# Designing a nanobody against a ribonuclease P protein

The target is the protein component of ribonuclease P from Clostridia, part of the enzyme that trims precursor tRNA. The binding site spans exposed strands and neighboring helices, where basic side chains surround a hydrophobic patch.

Target sequence: MKINVKKYRIRKNTEFRTVYRRGKSFSNLLLVLYIYKNGKELNRCGISVSKKVGNSVIRGRVKRLISESYRLNNEILKTGYDLVFIARNPSNSKNYKEIESALTKLLKKAGLINNEKNTYTGYKML

Starting nanobody: QVQLVESGGGLVQAGGSLRLSCAASGRTYELLQMGWFRQAQGKEREFVATILPLIDFTYYTNSVKGRFTISRDDATNTVYLQMNSLKPEDTAIYYCAAASSDLGGNLYEEREYNYWGQGTQVTVSS

This is the structural model for those sequences.
Amino acid sequence: MKINVKKYRIRKNTEFRTVYRRGKSFSNLLLVLYIYKNGKELNRCGISVSKKVGNSVIRGRVKRLISESYRLNNEILKTGYDLVFIARNPSNSKNYKEIESALTKLLKKAGLINNEKNTYTGYKML
Amino acid sequence: QVQLVESGGGLVQAGGSLRLSCAASGRTYELLQMGWFRQAQGKEREFVATILPLIDFTYYTNSVKGRFTISRDDATNTVYLQMNSLKPEDTAIYYCAAASSDLGGNLYEEREYNYWGQGTQVTVSS
């Protein structure tokens, strides 16, 4: 059985480079976010965690925290964007709540949060 | 509130090398998108190279690919342009530029850069 989650991920180096070259960027203390209008009816997410953030275990953990935070908050976003999250060094010591707060603040700063007509008002933010 | 100071320009024979330096001051250096532009006499300022913070991303105009290398040294808050195999058409005033705004776009366009150095002259004699 194959799971078709790959269409929501940016995996190719050329796609990352397009977002970096032409996208808009937003930052806070933990993360940087690049966004690029992709002309599709869906969002795609890429995650970059450099070797400077830590060893492979630390980088894997940081990547998983960002990925899970994005997955849980994706439904309230405007569609049609490629998003790349980049971990800054301080992310290496942060828990899920801290990463999620930083990620959702960036999404709001980027203007990607849909208004109250989405199901967001019916859920507690975790 | 970012100041940029270029150095390393000068007179060099065709085929020679120069290394330009751009020292950045300000508390936001680690998030700066930094680049080099040049302006030959009587011409519009043109993009040369850029380097993004936090990730391994550099981008060059076609005429300098393979000859010029942009790099950054976070220990000294300095960006470099190593220019090899110089040609007379590389003669120009070279400007260091930086963008710290959360508004990005095409990183090769000078409108995307908020801070500029005073420039350093590079003259390549035949």

Numbering runs sequentially along each chain, without an antibody scheme. All structures are computed, and each change's effect is inferred from a model's score rather than measured.

The starting binder, our first lead, rests CDR2 residues L52, L54, I55, F57 and Y59 on a target surface that includes R17, Y20, R21, V32, Y34 and I86. Binder E30, D74 and D102 form salt bridges with target R88, K52 and K109, respectively.

## 1. Y108W

What happens when CDR3 residue Y108 becomes tryptophan?

The change is predicted to be neutral and is not kept. Tyrosine only grazes target R21, whereas the larger ring lies against R21 and R22. Binder D102 gains a backbone hydrogen bond with target S25, but binder L54 leaves target R88, so gains and losses may cancel.

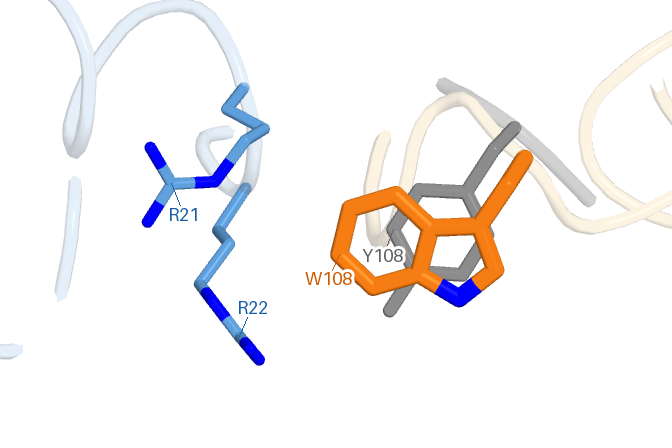
Y108W beside target R21 and R22, with the old side chain gray, the new one orange and target residues blue. Throughout, dashed lines are the polar contacts of just the one model drawn; the discussion ignores those that don't recur across predictions.

## 2. D102Q and G104F

How does CDR3 respond to D102Q together with G104F?

Predicted affinity is lower, and the current lead stays. Uncharged glutamine gives up the salt bridge to target K109 and makes only glancing contacts. Phenylalanine, like glycine before it, merely brushes target K24, while binder G105 loses its backbone hydrogen bond with target G23. Either change could be responsible.

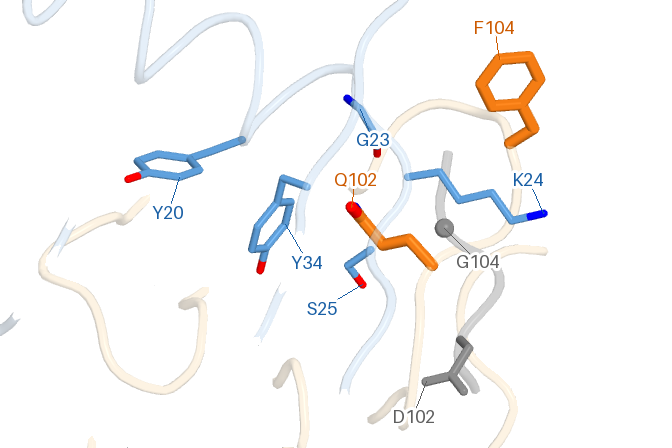
D102Q and G104F near target Y20, G23, K24, S25 and Y34, with the old binder laid onto the new pose.

## 3. E30D

Does shortening a CDR1 acid with E30D matter?

The mutant is superior by the score and becomes the current lead. Aspartate loses glutamate's salt bridge to target R88, but binder Y29 now lies against that arginine and hydrogen-bonds to it and to the backbone of target L29. The shorter side chain may let CDR1 settle differently, outweighing the loss of several contacts, including binder L31 against target R88.

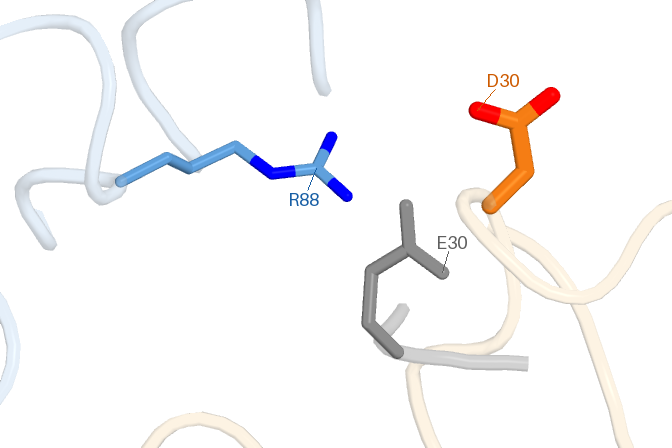
E30D near target R88, with the old binder laid onto the new pose.

## 4. L54K and Y59H

What do L54K and Y59H do in CDR2?

By the model, this mutant is far less likely to bind, and it is dropped. In the current lead, L54 rests on target V32 and Y59 on target R21; the mutant cannot be placed reliably at all. Lysine plausibly suits a hydrophobic patch with basic neighbors poorly, though histidine's smaller ring may also contribute.

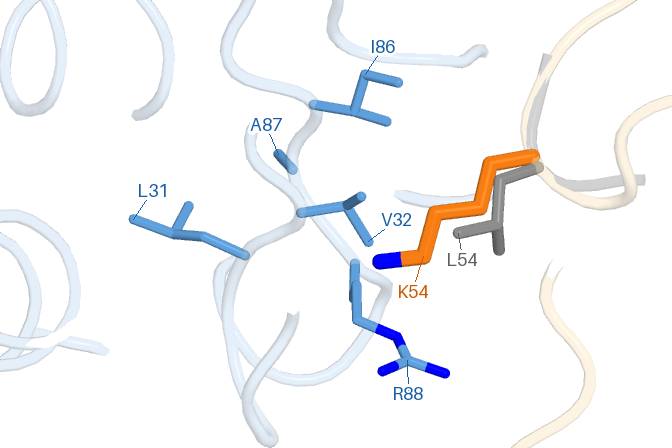
L54K near target L31, V32, I86, A87 and R88, with the mutant laid onto the earlier design's pose.

## 5. Y29V and F57Y

How does Y29V in CDR1 fare alongside F57Y in CDR2?

Predicted affinity is much lower, so neither is kept. Valine holds none of tyrosine's contacts with target L29 and R88. Binder Y57 stays on target R17 and Y20 but loses R21, and binder T58 and N106 lose hydrogen bonds to target R17 and R22. With both loops disturbed, the cost cannot be assigned to one change.

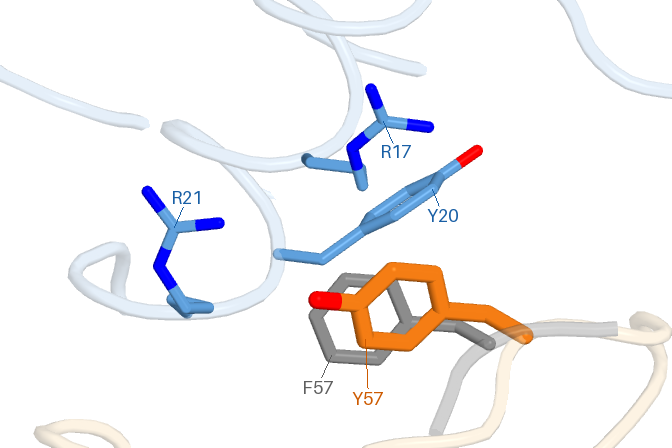
F57Y beside target R17, Y20 and R21.

## 6. G105W

What follows from placing tryptophan in CDR3 with G105W?

The change is predicted to be deleterious, leaving the current lead in place. Glycine skims target residues R21 through K24, while tryptophan presses against G23, K24 and I35. Those added contacts do not explain the decline; the loop may depend on glycine's small size or backbone freedom.

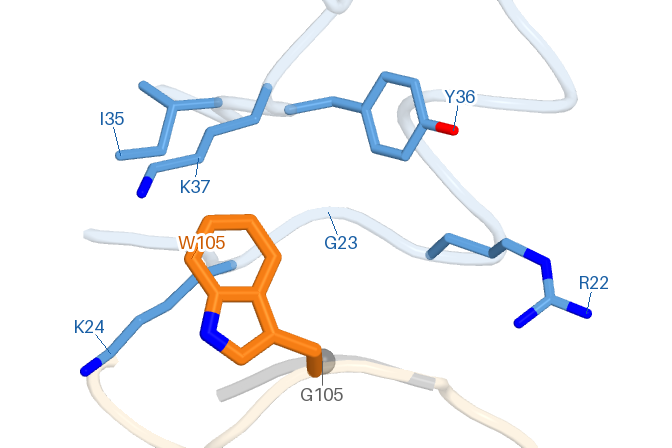
G105W near target R22, G23, K24, I35, Y36 and K37.

## 7. Y29R and D102W

What is the effect of Y29R in CDR1 with D102W in CDR3?

The mutant is far inferior by the score and is discarded. Binder Y29 contacts target L29 and R88, and binder D102 bonds with target S25 and K109, but their replacements yield no trustworthy binding geometry. Arginine may be repelled by target R88, or tryptophan may crowd the strand.

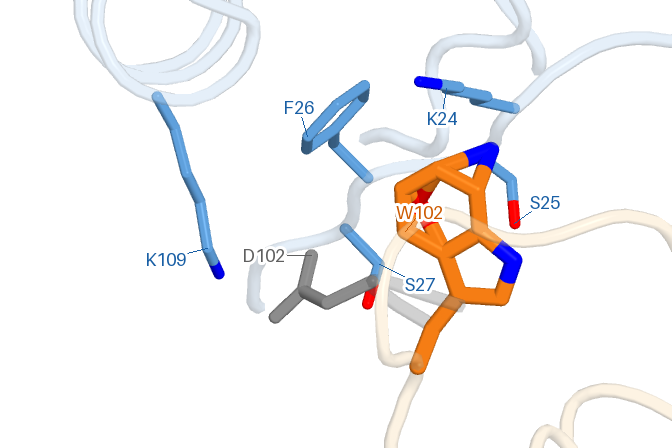
D102W near target K24, S25, F26, S27 and K109.

## 8. P53D and D102S

How does the binder respond to P53D in CDR2 and D102S in CDR3?

Predicted affinity is higher, and both changes enter the current lead. Proline only grazes target K52, and aspartate has no stable partner in this pose. Serine gives up the salt bridge to target K109, but keeps the backbone pairing with S25 and adds hydrogen bonds to S25 and the G23 backbone. A small polar residue may fit this strand edge well, although the pair leaves the credit unresolved.

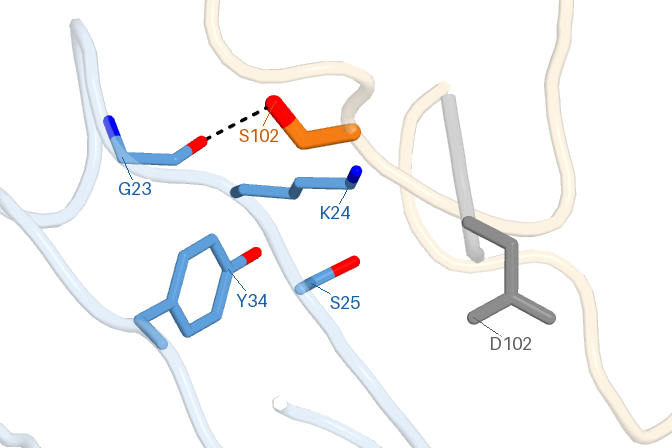
D102S near target G23, K24, S25 and Y34, with the old binder laid onto the new pose.

## 9. S102D

What if S102D restores the CDR3 aspartate while binder D53 remains?

The model rates binding as less likely, so serine stays. Aspartate recovers the salt bridge to target K109 and bonds to the S27 backbone, but loses the hydrogen bond to G23 and one to S25. This single change shows that serine is favored over aspartate here, perhaps because its fit along the strand is worth more than a charge pair.

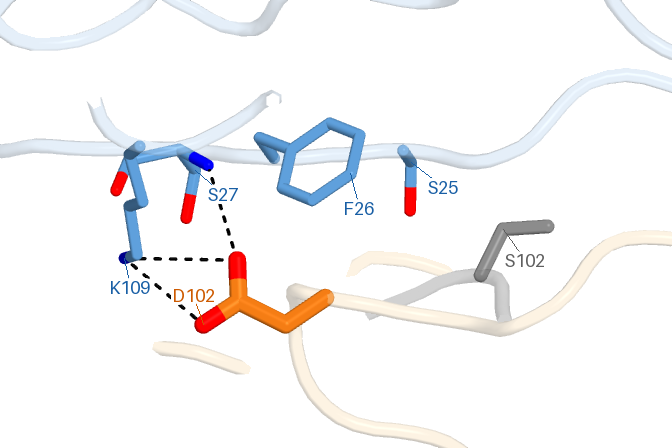
S102D beside target S25, F26, S27 and K109.

## 10. L103D and N106Y

What comes of combining L103D and N106Y in CDR3?

The pair is predicted to be beneficial and is carried into the current lead. Leucine brushes target K24, and aspartate lies only loosely near S25, F26 and K109. Tyrosine trades asparagine's hydrogen bond to target R22 for packing across R22, G23 and K24, whose long basic side chains can support a ring. The pose also shifts, bringing binder D30 and L32 against target R88, so the gain may reflect the whole rearrangement.

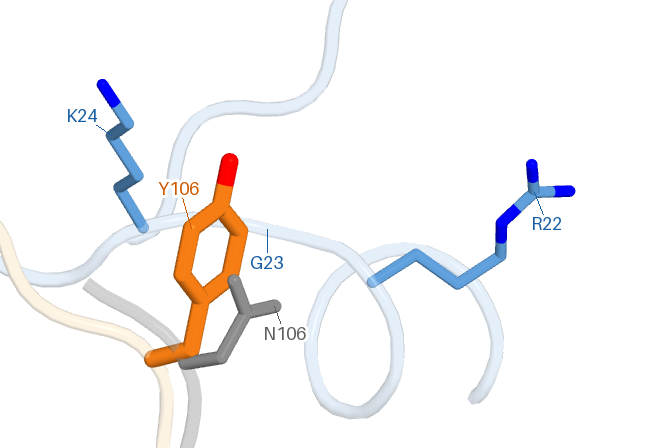
N106Y beside target R22, G23 and K24, with the old binder laid onto the new pose.

## 11. S101N and Y108K

Do S101N and Y108K in CDR3 make a difference?

Predicted affinity is essentially unchanged, and neither is adopted. Asparagine, like serine, only skirts target S27, and lysine loses tyrosine's faint contact with target R21. Both positions appear peripheral. Binder L32 and L52 also slip off target V32 and Y20 without evident cost.

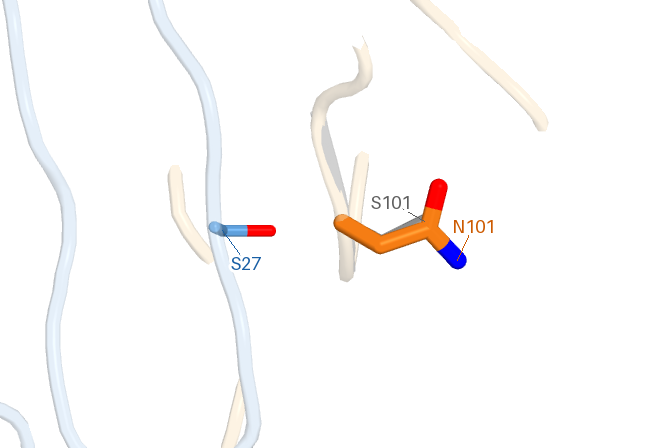
S101N near target S27.

## 12. Y29F and L32I

How does CDR1 take Y29F with L32I?

The score puts this mutant about level with the current lead, which stays. By now binder Y29 only brushes target N89, so losing its hydroxyl probably costs little. Isoleucine sits more loosely than leucine on target V32 and R88, while binder L52 gains contact with target Y34, possibly compensating.

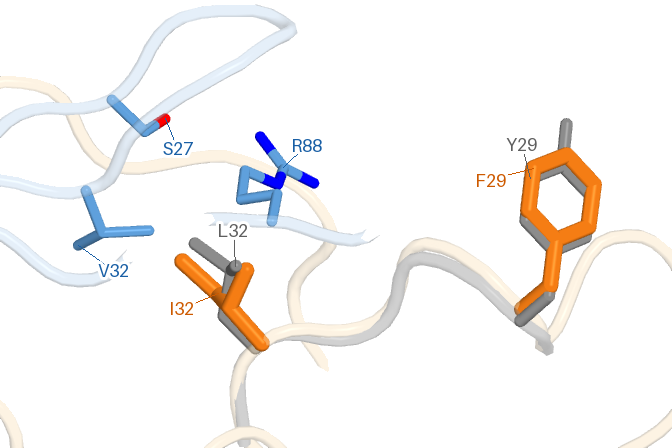
L32I and Y29F near target S27, V32 and R88.

## 13. Y59F and S102M

What results from Y59F in CDR2 and S102M in CDR3?

Together they are predicted to be neutral and are not retained. Phenylalanine lies on target R21 as tyrosine does, suggesting the hydroxyl is dispensable. Methionine loses serine's hydrogen bonds to target S25 but keeps the backbone bonds with S27 and reaches V32 and Y34. Hydrophobic packing may substitute for the lost polar contacts.

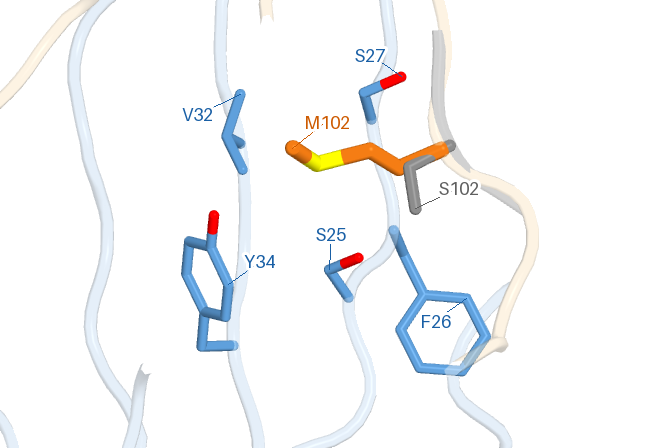
S102M beside target S25, F26, S27, V32 and Y34.

## 14. G105I and Y106N

What happens with neighboring CDR3 changes G105I and Y106N?

This mutant is inferior by the score, so the current lead stands. Isoleucine loses glycine's backbone hydrogen bond with target S25. Asparagine replaces tyrosine's packing across target R22, G23 and K24 with hydrogen bonds to the R22 and G23 backbone. Either loss could matter, though the result agrees with G105W in suggesting a preference for glycine.

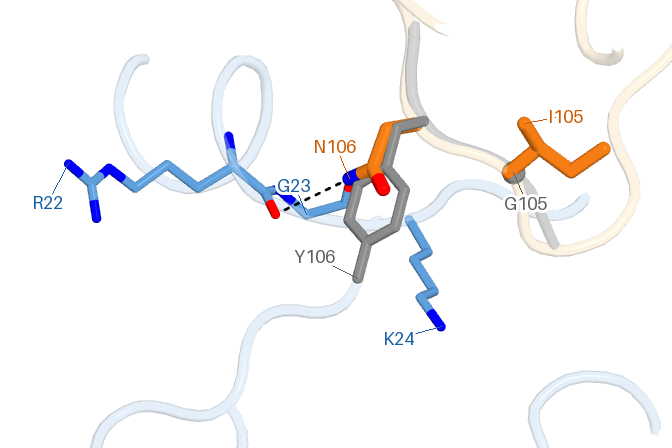
Y106N and G105I near target R22, G23 and K24.

## 15. G104Y and Y108A

How does CDR3 fare with G104Y and Y108A?

Predicted affinity is lower, and both are set aside. Tyrosine at 104 loses glycine's backbone bond with target S25 and only grazes K24, while alanine at 108 loses a marginal contact with target R21. Binder S102 and S100 also lose hydrogen bonds to target S25 and R88. Since position 108 tolerates other replacements, G104Y is the likelier cause, though it is not tested alone.

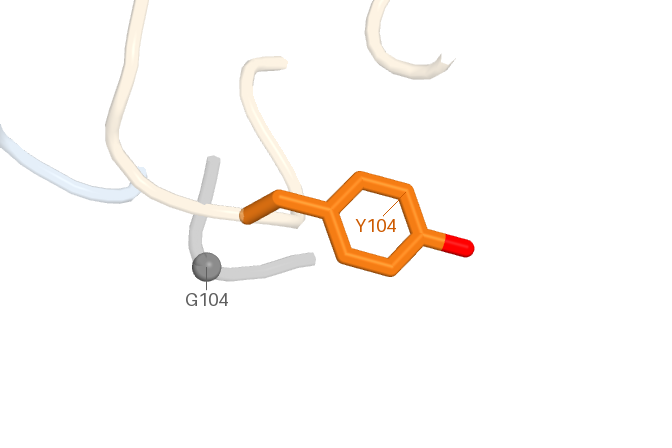
G104Y, with the old binder laid onto the new pose and no target residue close enough to draw.

## What this target wants

The best design is mutant 10, carrying E30D, P53D, D102S, L103D and N106Y. It is far superior to the start by the score, and its interface is predicted with confidence.

Final nanobody: QVQLVESGGGLVQAGGSLRLSCAASGRTYDLLQMGWFRQAQGKEREFVATILDLIDFTYYTNSVKGRFTISRDDATNTVYLQMNSLKPEDTAIYYCAAASSSDGGYLYEEREYNYWGQGTQVTVSS

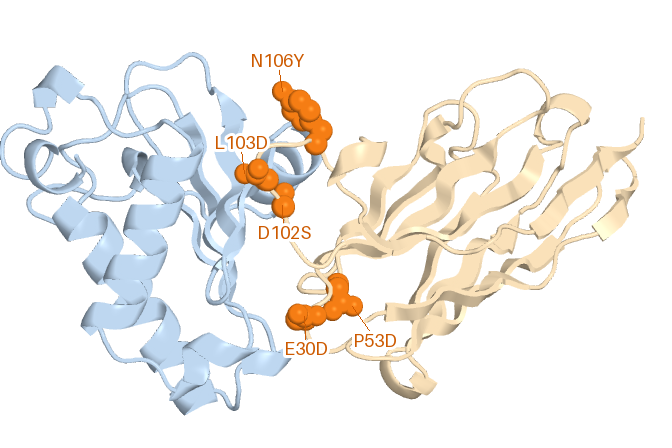
The whole final complex, with the target pale blue, the binder pale orange and side chains that differ from the start as orange spheres.

The predictions favor a largely hydrophobic CDR2: L52, L54 and I55 cover target Y20, S50 and I86, while rings at 57 and 59 lie along the helix bearing target R17 and R21. Beside them, binder D53 forms a salt bridge with target K52 in the final model. In CDR1, they favor aspartate over glutamate at 30, with an aliphatic residue at 32 near target V32 and R88.

In CDR3, the predictions favor hydrogen bonding along the target strand at S25 and S27, using serine at 102 and glycines at 104 and 105. Methionine at 102 appears tolerable, and binder Y106 adds packing over target R22 through K24. Binder positions 101 and 108 seem permissive.

The predictions argue against bulk at 105 and, from paired changes only, against rings at 104, lysine at 54, and the combinations Y29V with F57Y and Y29R with D102W. Although the site is basic, they do not reward every salt bridge: those from binder positions 30 and 102 are both given up in designs with higher predicted affinity.